Side-chain changes in a minibinder against ribosomal protein uS15c

The target was small ribosomal subunit protein uS15c from Mamiellales.

Target sequence: MTRPNLDDESIQMFKTGPNDTGSSSLQIALLTKRIESLTEHLLVNKKDYACQRGLRILLGQRSRLMKYLMKKDRAEYERVMDGLNLRIKSA

Starting binder sequence: PSPEEEEEFRRLATALAMRVASAIMMEGISYKEAFERESKYFSKEEVERVGKPVIEFAEEFEKGVKAEAEEEEEQ

Modelled complex:
């Protein structure tokens, strides 16, 4: 089974979740890699409607985990958003 | 075009498309608003290179989001 190849800093933050939030952070990271892959595919195959539905499912799953994490551990949520570059922010 | 240039094109297009799709899903804004807003984080040259396939993707993606939302309004 192929593991996501996140940078070392992002992987480390997912491995340390002492408040029962570490698996949520890891799942968000894994979902983000899958979302990236499906999005790349859809840029070439715009009318692959099965893949579009899959992408919507993944985005929804990630959104629910992010909302859960924000309520449960705001600091961890902020670290995950920064580590995965999910914020709307100028670089 | 070199393989490095093709890879950079794919990376740029994917990065912008992911941000646009997320905005449509999470915030419920139109594909045009999402594209306009998210393109501001990229240079004008980058947007000129990758914008067309991204906005075409975003339009199709929005159609699916709207169709699914209509189904969910049933109670």
């Amino acid at each position: 089974m192929t593991r996501p190849n996140l940078d070392d800093e992002s992987i480390q933050m997912f491995k340390t979740g002492p408040n029962d939030t570490g698996s949520s952070s890891l799942q968000i990271a894994l979902l983000t890699k899958r979302i990236e892959s499906l999005t790349e595919h859809l840029l070439v195959n715009k009318k692959d409607y099965a893949c579009q539905r899959g992408l919507r499912i993944l985005l929804g799953q990630r959104s629910r985990l992010m909302k859960y994490l924000m309520k449960k551990d705001r600091a961890e949520y902020e670290r995950v958003m920064d580590g995965l570059n999910l914020r709307i922010k100028s670089a | 075009p070199s393989p490095e240039e093709e890879e950079e094109f794919r990376r740029l297009a994917t990065a912008l498309a992911m941000r646009v799709a997320s905005a449509i899903m999470m915030e419920g804004i139109s594909y045009k608003e999402a594209f306009e807003r998210e393109s501001k984080y990229f240079s004008k040259e980058e947007v000129e290179r990758v914008g067309k396939p991204v906005i075409e993707f975003a339009e199709e993606f929005e159609k699916g989001v709207k169709a699914e939302a209509e189904e969910e309004e049933e109670q």

All structures and binding effects described here were predicted by a model, and none was measured in an experiment.

Round 1 applied M18K+R19Q+A21D+F57M to the starting binder, the first template, and predicted affinity decreased. Binder Met18 had rested against target Ile35, Glu36 and Thr39, whereas lysine kept only Glu36. The new Asp21 formed a salt bridge with target Arg62, but Met57 lacked phenylalanine's contact with target Leu55, and the binder shifted. Lost nonpolar packing may have outweighed the new charge pair.

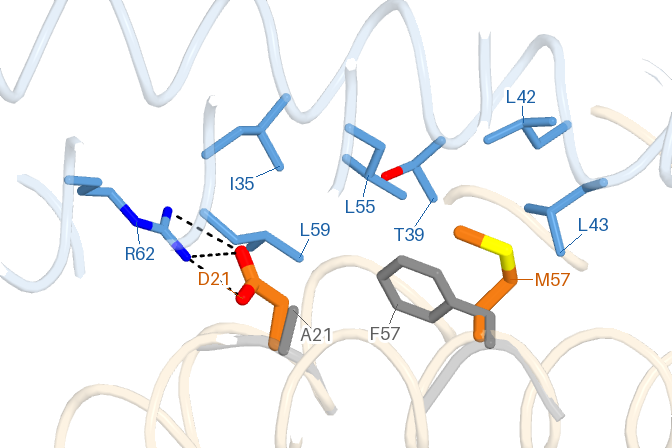
F57M and A21D near target Leu43, Leu55 and Arg62, with old side chains in gray laid onto the new pose, new ones in orange and target residues in blue. Each close-up shows one of several predicted models, with close polar atoms joined by dashes; only those that persist from model to model count as bonds in the text.

In round 2, A17N+R19V+A21L+G64M was predicted to weaken binding. The binder's larger Leu21 and Met64 gained packing, but Asn17 traded target Leu43 for Thr39, and Val19 gave up a hydrogen bond to the backbone of target Arg87. The salt bridge from binder Arg10 to target Glu40 also disappeared.

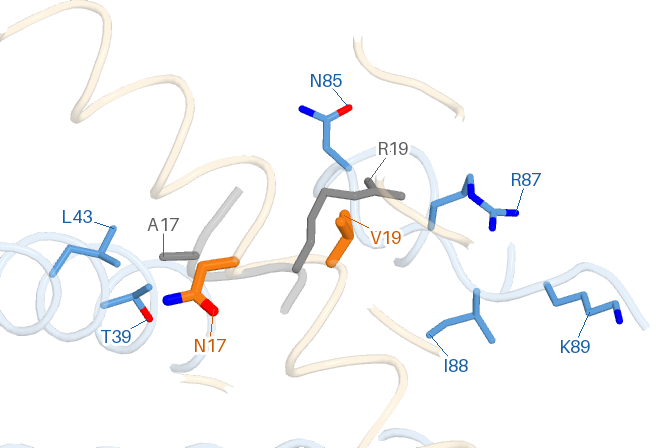
R19V and A17N with target Thr39, Leu43, Asn85 and Arg87.

Round 3 tried A17S+E56D, which left predicted affinity about the same. Serine, close to alanine in size, still met target Leu43. The shorter Asp56 touched target Lys46 without the former salt bridge, suggesting that this charge pair mattered little. Neither change was kept.

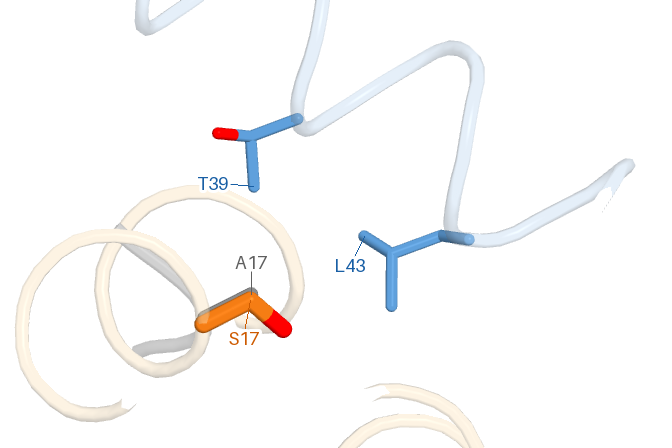
A17S beside target Thr39 and Leu43.

With M18F+R19T+M25V+M26Y in round 4, the modelled interaction got weaker. Binder Phe18 reached target Thr32 instead of Thr39, and Tyr26 hydrogen-bonded to the backbone of target Leu59. However, the binder's shorter Thr19 and Val25 lost target Arg87 and Arg56, respectively, so reach may have mattered at those positions.

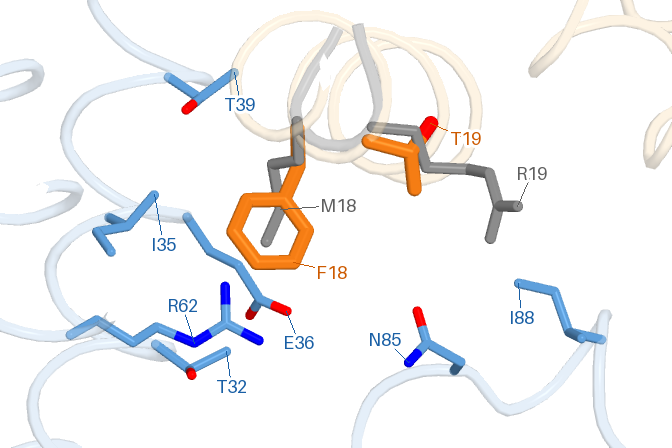
M18F and R19T with target Thr32, Ile35, Glu36 and Asn85.

Round 5, A17E+E38D+P53Q+F61Y, made the design far less likely to bind, by the model. In the template, Ala17 lay against target Leu43, and Phe61 against target Leu55 and Arg56. The variant could not be placed reliably, so its contacts offered no explanation.

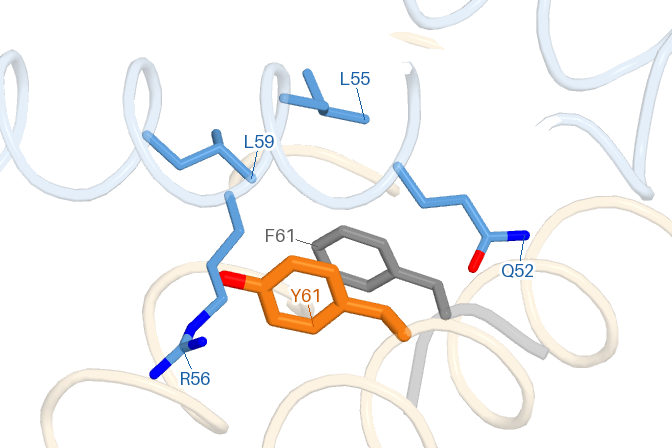
F61Y with target Gln52, Leu55, Arg56 and Leu59.

Round 6 introduced S22Q+M25Y in the binder's first helix, and predicted affinity increased. Ser22 had only grazed the target, while the longer glutamine hydrogen-bonded to target Arg62. Tyr25 preserved methionine's contacts with target Arg56 and Leu59, now with a broad ring, and binder Glu68 gained packing against the same arginine. Either change could have been responsible, and both entered the template.

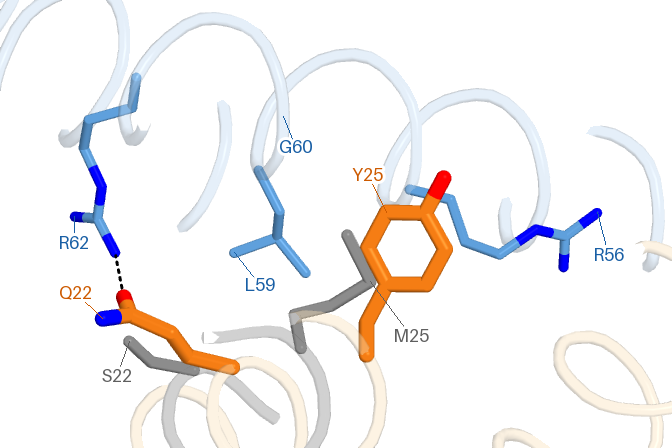
M25Y and S22Q with target Arg56, Leu59 and Arg62.

A15L+K40V+F42L+S43G, in round 7, brought no clear predicted gain or loss. Binder positions 40 and 43 had no lasting target contact, and Leu15 only brushed target Asn85. Leu42 lost phenylalanine's packing against target Ile88, perhaps offset by a new hydrogen bond from binder Arg19 to the backbone of target Leu86. The template stayed as it was.

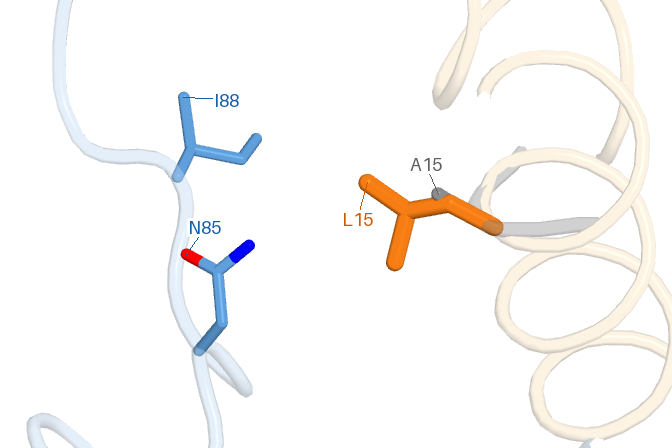
A15L near target Asn85 and Ile88.

Round 8 tested E8D+Y41N, and the modelled interaction held steady. Neither acid at binder position 8 engaged the target, and both tyrosine and asparagine at position 41 merely skimmed target Ile88. These apparently peripheral changes were not carried forward.

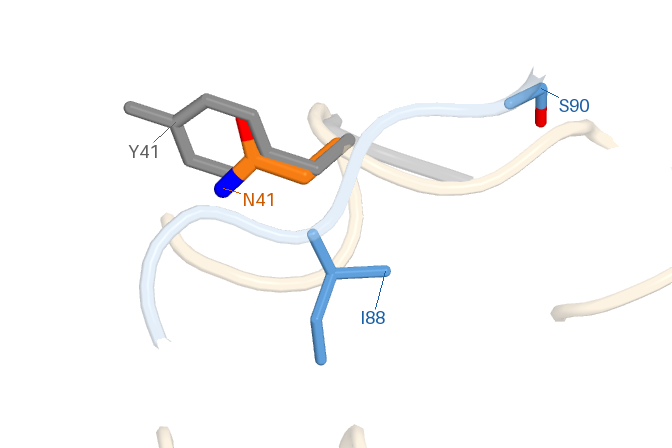
Y41N near target Ile88 and Ser90.

In round 9, A13I+A21Y produced a large predicted loss. Binder Ile13 settled against target Leu43, but Ala17 lost its own contact there, and binder Met18 left target Thr39. Despite its size, Tyr21 made only glancing contact with the target. The added bulk may have held the first helix away from the surface.

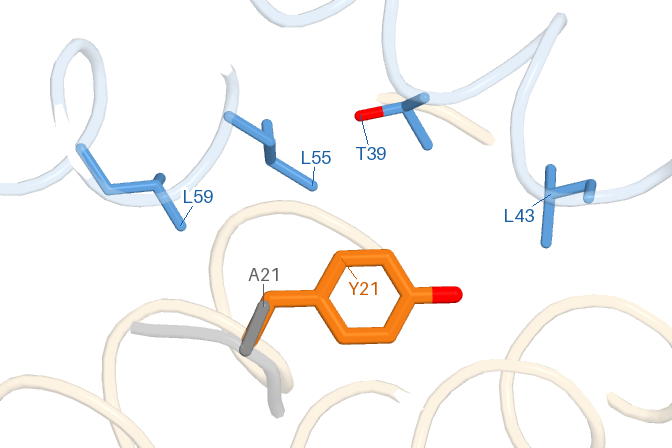
A21Y among target Thr39, Leu43, Leu55 and Leu59.

Round 10 paired A15K+A17N, and predicted affinity fell. Binder Lys15 found no steady partner. Asn17 hydrogen-bonded to the backbone of target Thr39, yet binder Thr14 lost that residue and binder Phe57 lost target Leu43 and Leu55. The new bond seemed a poor exchange for the surrounding packing.

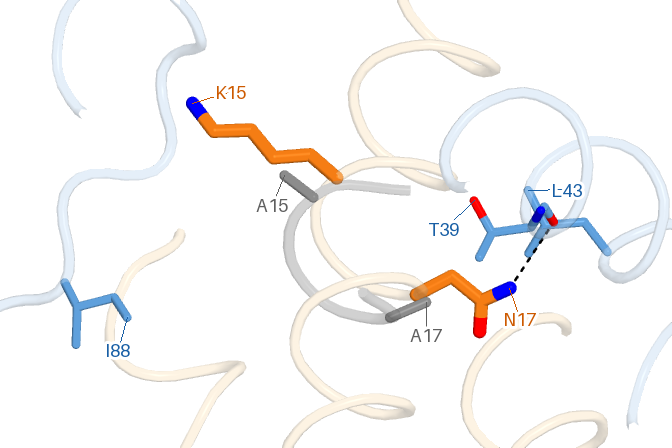
A17N and A15K with target Thr39, Leu43 and Ile88.

M18Q+Q22M+E60Y+E68K weakened the modelled interaction in round 11. Binder Gln18 took over the hydrogen bond to target Arg62 that Met22 could not make, but lost target Glu36 and Thr39. Tyr60 dropped the hydrogen bond to target Tyr49. Reversing the charge at binder position 68 removed the salt bridge with target Arg56.

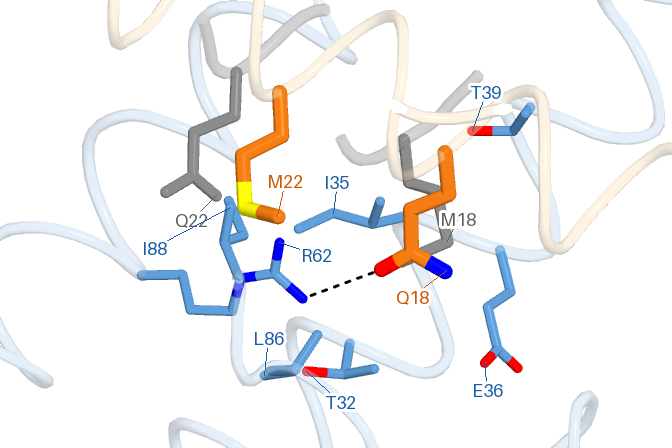
M18Q and Q22M with target Ile35, Glu36, Arg62 and Ile88.

Round 12 brought K40H+G64Y, and the design was less likely to bind, by the model. Binder position 40 remained out of contact, while Tyr64 lay against target Gln52 and Arg53, adding packing that glycine could not offer. The contacts did not explain this loss.

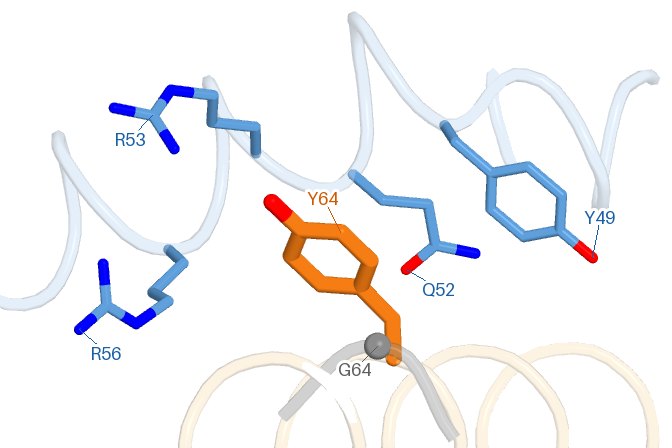
G64Y beside target Tyr49, Gln52, Arg53 and Arg56.

After M18R+V65Y in round 13, predicted affinity decreased sharply. Binder Arg18 abandoned methionine's packing and brought a positive charge close to target Arg62, a plausible source of repulsion. Binder Phe57 also lost target Leu55. A hydrogen bond from Arg18 to the backbone of target Asn85, and Tyr65 resting on target Arg56, apparently did not compensate.

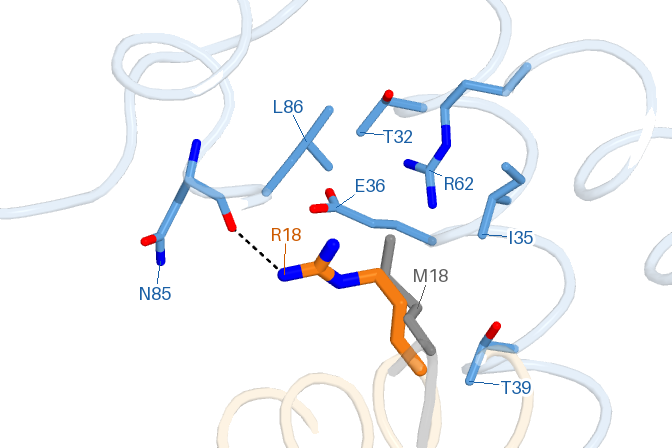
M18R with target Ile35, Glu36, Arg62 and Asn85.

Round 14 combined R10Y+V54Y+E60N+E68W and was predicted to weaken binding greatly. The binder lost its salt bridges to target Glu40 and Arg56, and the shorter Asn60 no longer hydrogen-bonded to target Tyr49. Trp68 spread across target Gln52, Arg53 and Arg56, while Tyr54 hardly engaged. Aromatic surface seemed unable to replace the polar contacts removed together here.

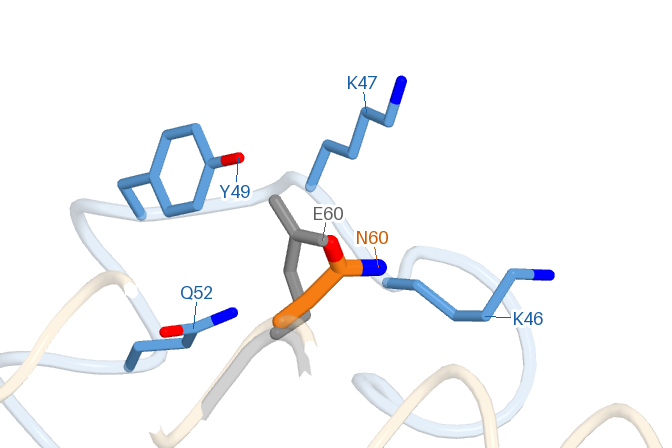
E60N with target Lys46, Lys47, Tyr49 and Gln52.

In round 15, Y25Q+V54W made the modelled interaction much weaker. Binder Gln25 retained target Arg56 and Leu59 and added a hydrogen bond to the arginine's backbone, although binder Glu68 lost its packing there. Trp54, like valine, scarcely met target Leu43. Losing one ring or accommodating the other may have been costly, but the contacts left the size of the drop unexplained.

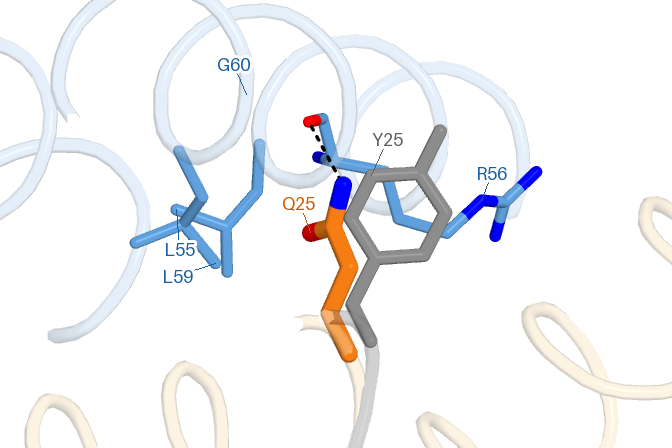
Y25Q beside target Leu55, Arg56, Leu59 and Gly60.

Y25N+E60S gave a predicted loss in round 16. The smaller Asn25 kept target Arg56 but no longer reached Leu59. Binder Ser60 hydrogen-bonded to target Gln52 and the Lys46 backbone, while giving up target Lys47 and Tyr49. The longer side chains probably spanned these sites better.

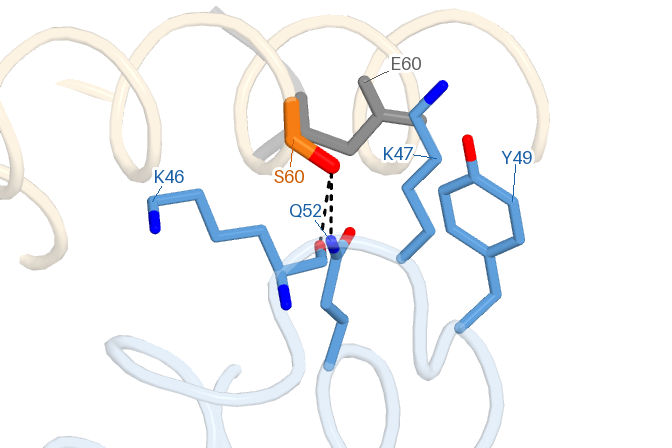
E60S with target Lys46, Lys47, Tyr49 and Gln52.

Round 17 tried R19F+M26L+R37Q+E68Q, which was predicted to strengthen binding. Arg19 had made only light contact in this template, whereas Phe19 lay against target Leu86 and Arg87. Leu26 exchanged target Gly60 for Leu59 and kept Ser63. Gln68 held target Arg56 through a hydrogen bond in place of the salt bridge, Gln37 stayed off the interface, and binder Met18 lost target Thr39. Better nonpolar packing was a plausible cause, though no change was tested alone. All four joined the template.

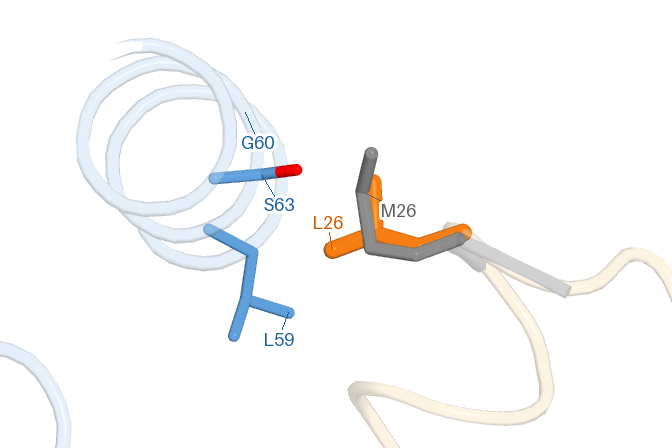
M26L beside target Leu59, Gly60 and Ser63.

With A17T+F19D+E27Q+E60W in round 18, predicted affinity decreased. Binder Asp19 lost phenylalanine's packing, and neutral Gln27 lost a salt bridge with target Lys89. Thr17 added target Thr39, and Trp60 made broad contact around target Tyr49 without the old hydrogen bond to it. Those additions apparently fell short of what was removed.

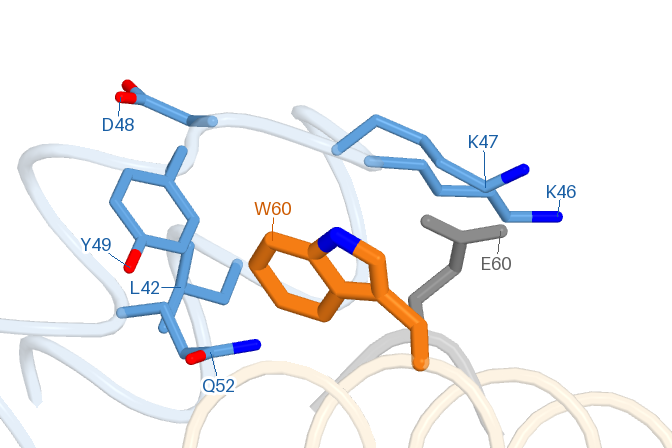
E60W among target Leu42, Lys47, Asp48, Tyr49 and Gln52.

The best design was the template from round 17, carrying R19F+S22Q+M25Y+M26L+R37Q+E68Q. By the model, it was far more likely to bind than the starting binder.

Final binder sequence: PSPEEEEEFRRLATALAMFVAQAIYLEGISYKEAFEQESKYFSKEEVERVGKPVIEFAEEFEKGVKAQAEEEEEQ

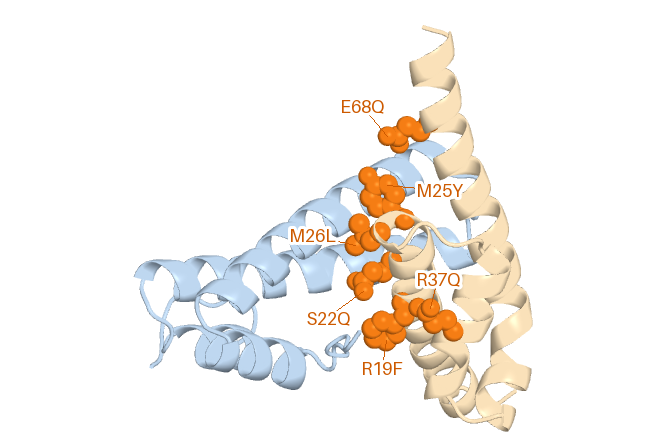
The final complex, with the target in pale blue, the binder in pale orange and side chains that differ from the start as orange spheres.

Along the binder's first helix, the predictions favored small residues at positions 17 and 21, facing target Leu43 and Leu59, with Thr14 against target Thr39 and Met18 against target Ile35 and Glu36. Larger, mostly nonpolar side chains suited the neighboring sites: Phe19 on target Leu86 and Arg87, and Tyr25 and Leu26 around target Leu59. From the third helix, Phe57 and Phe61 covered target Leu42, Leu43 and Leu55.

Around this packing, the model favored long polar side chains with matching partners: binder Arg10 with target Glu40, Gln22 with target Arg62, Glu27 with target Lys89, Glu60 with target Tyr49, and glutamine or glutamate at 68 with target Arg56.

The predictions argued against anything larger than serine at binder position 17, bulk at 21, 54 or 64, a smaller residue at 25, and replacing Met18 or Glu60, especially with a positive charge at 18 near target Arg62. Because every round combined changes, these preferences remained inferences from recurring patterns. Overall, the predictions favored new contacts that left most of the existing packing in place.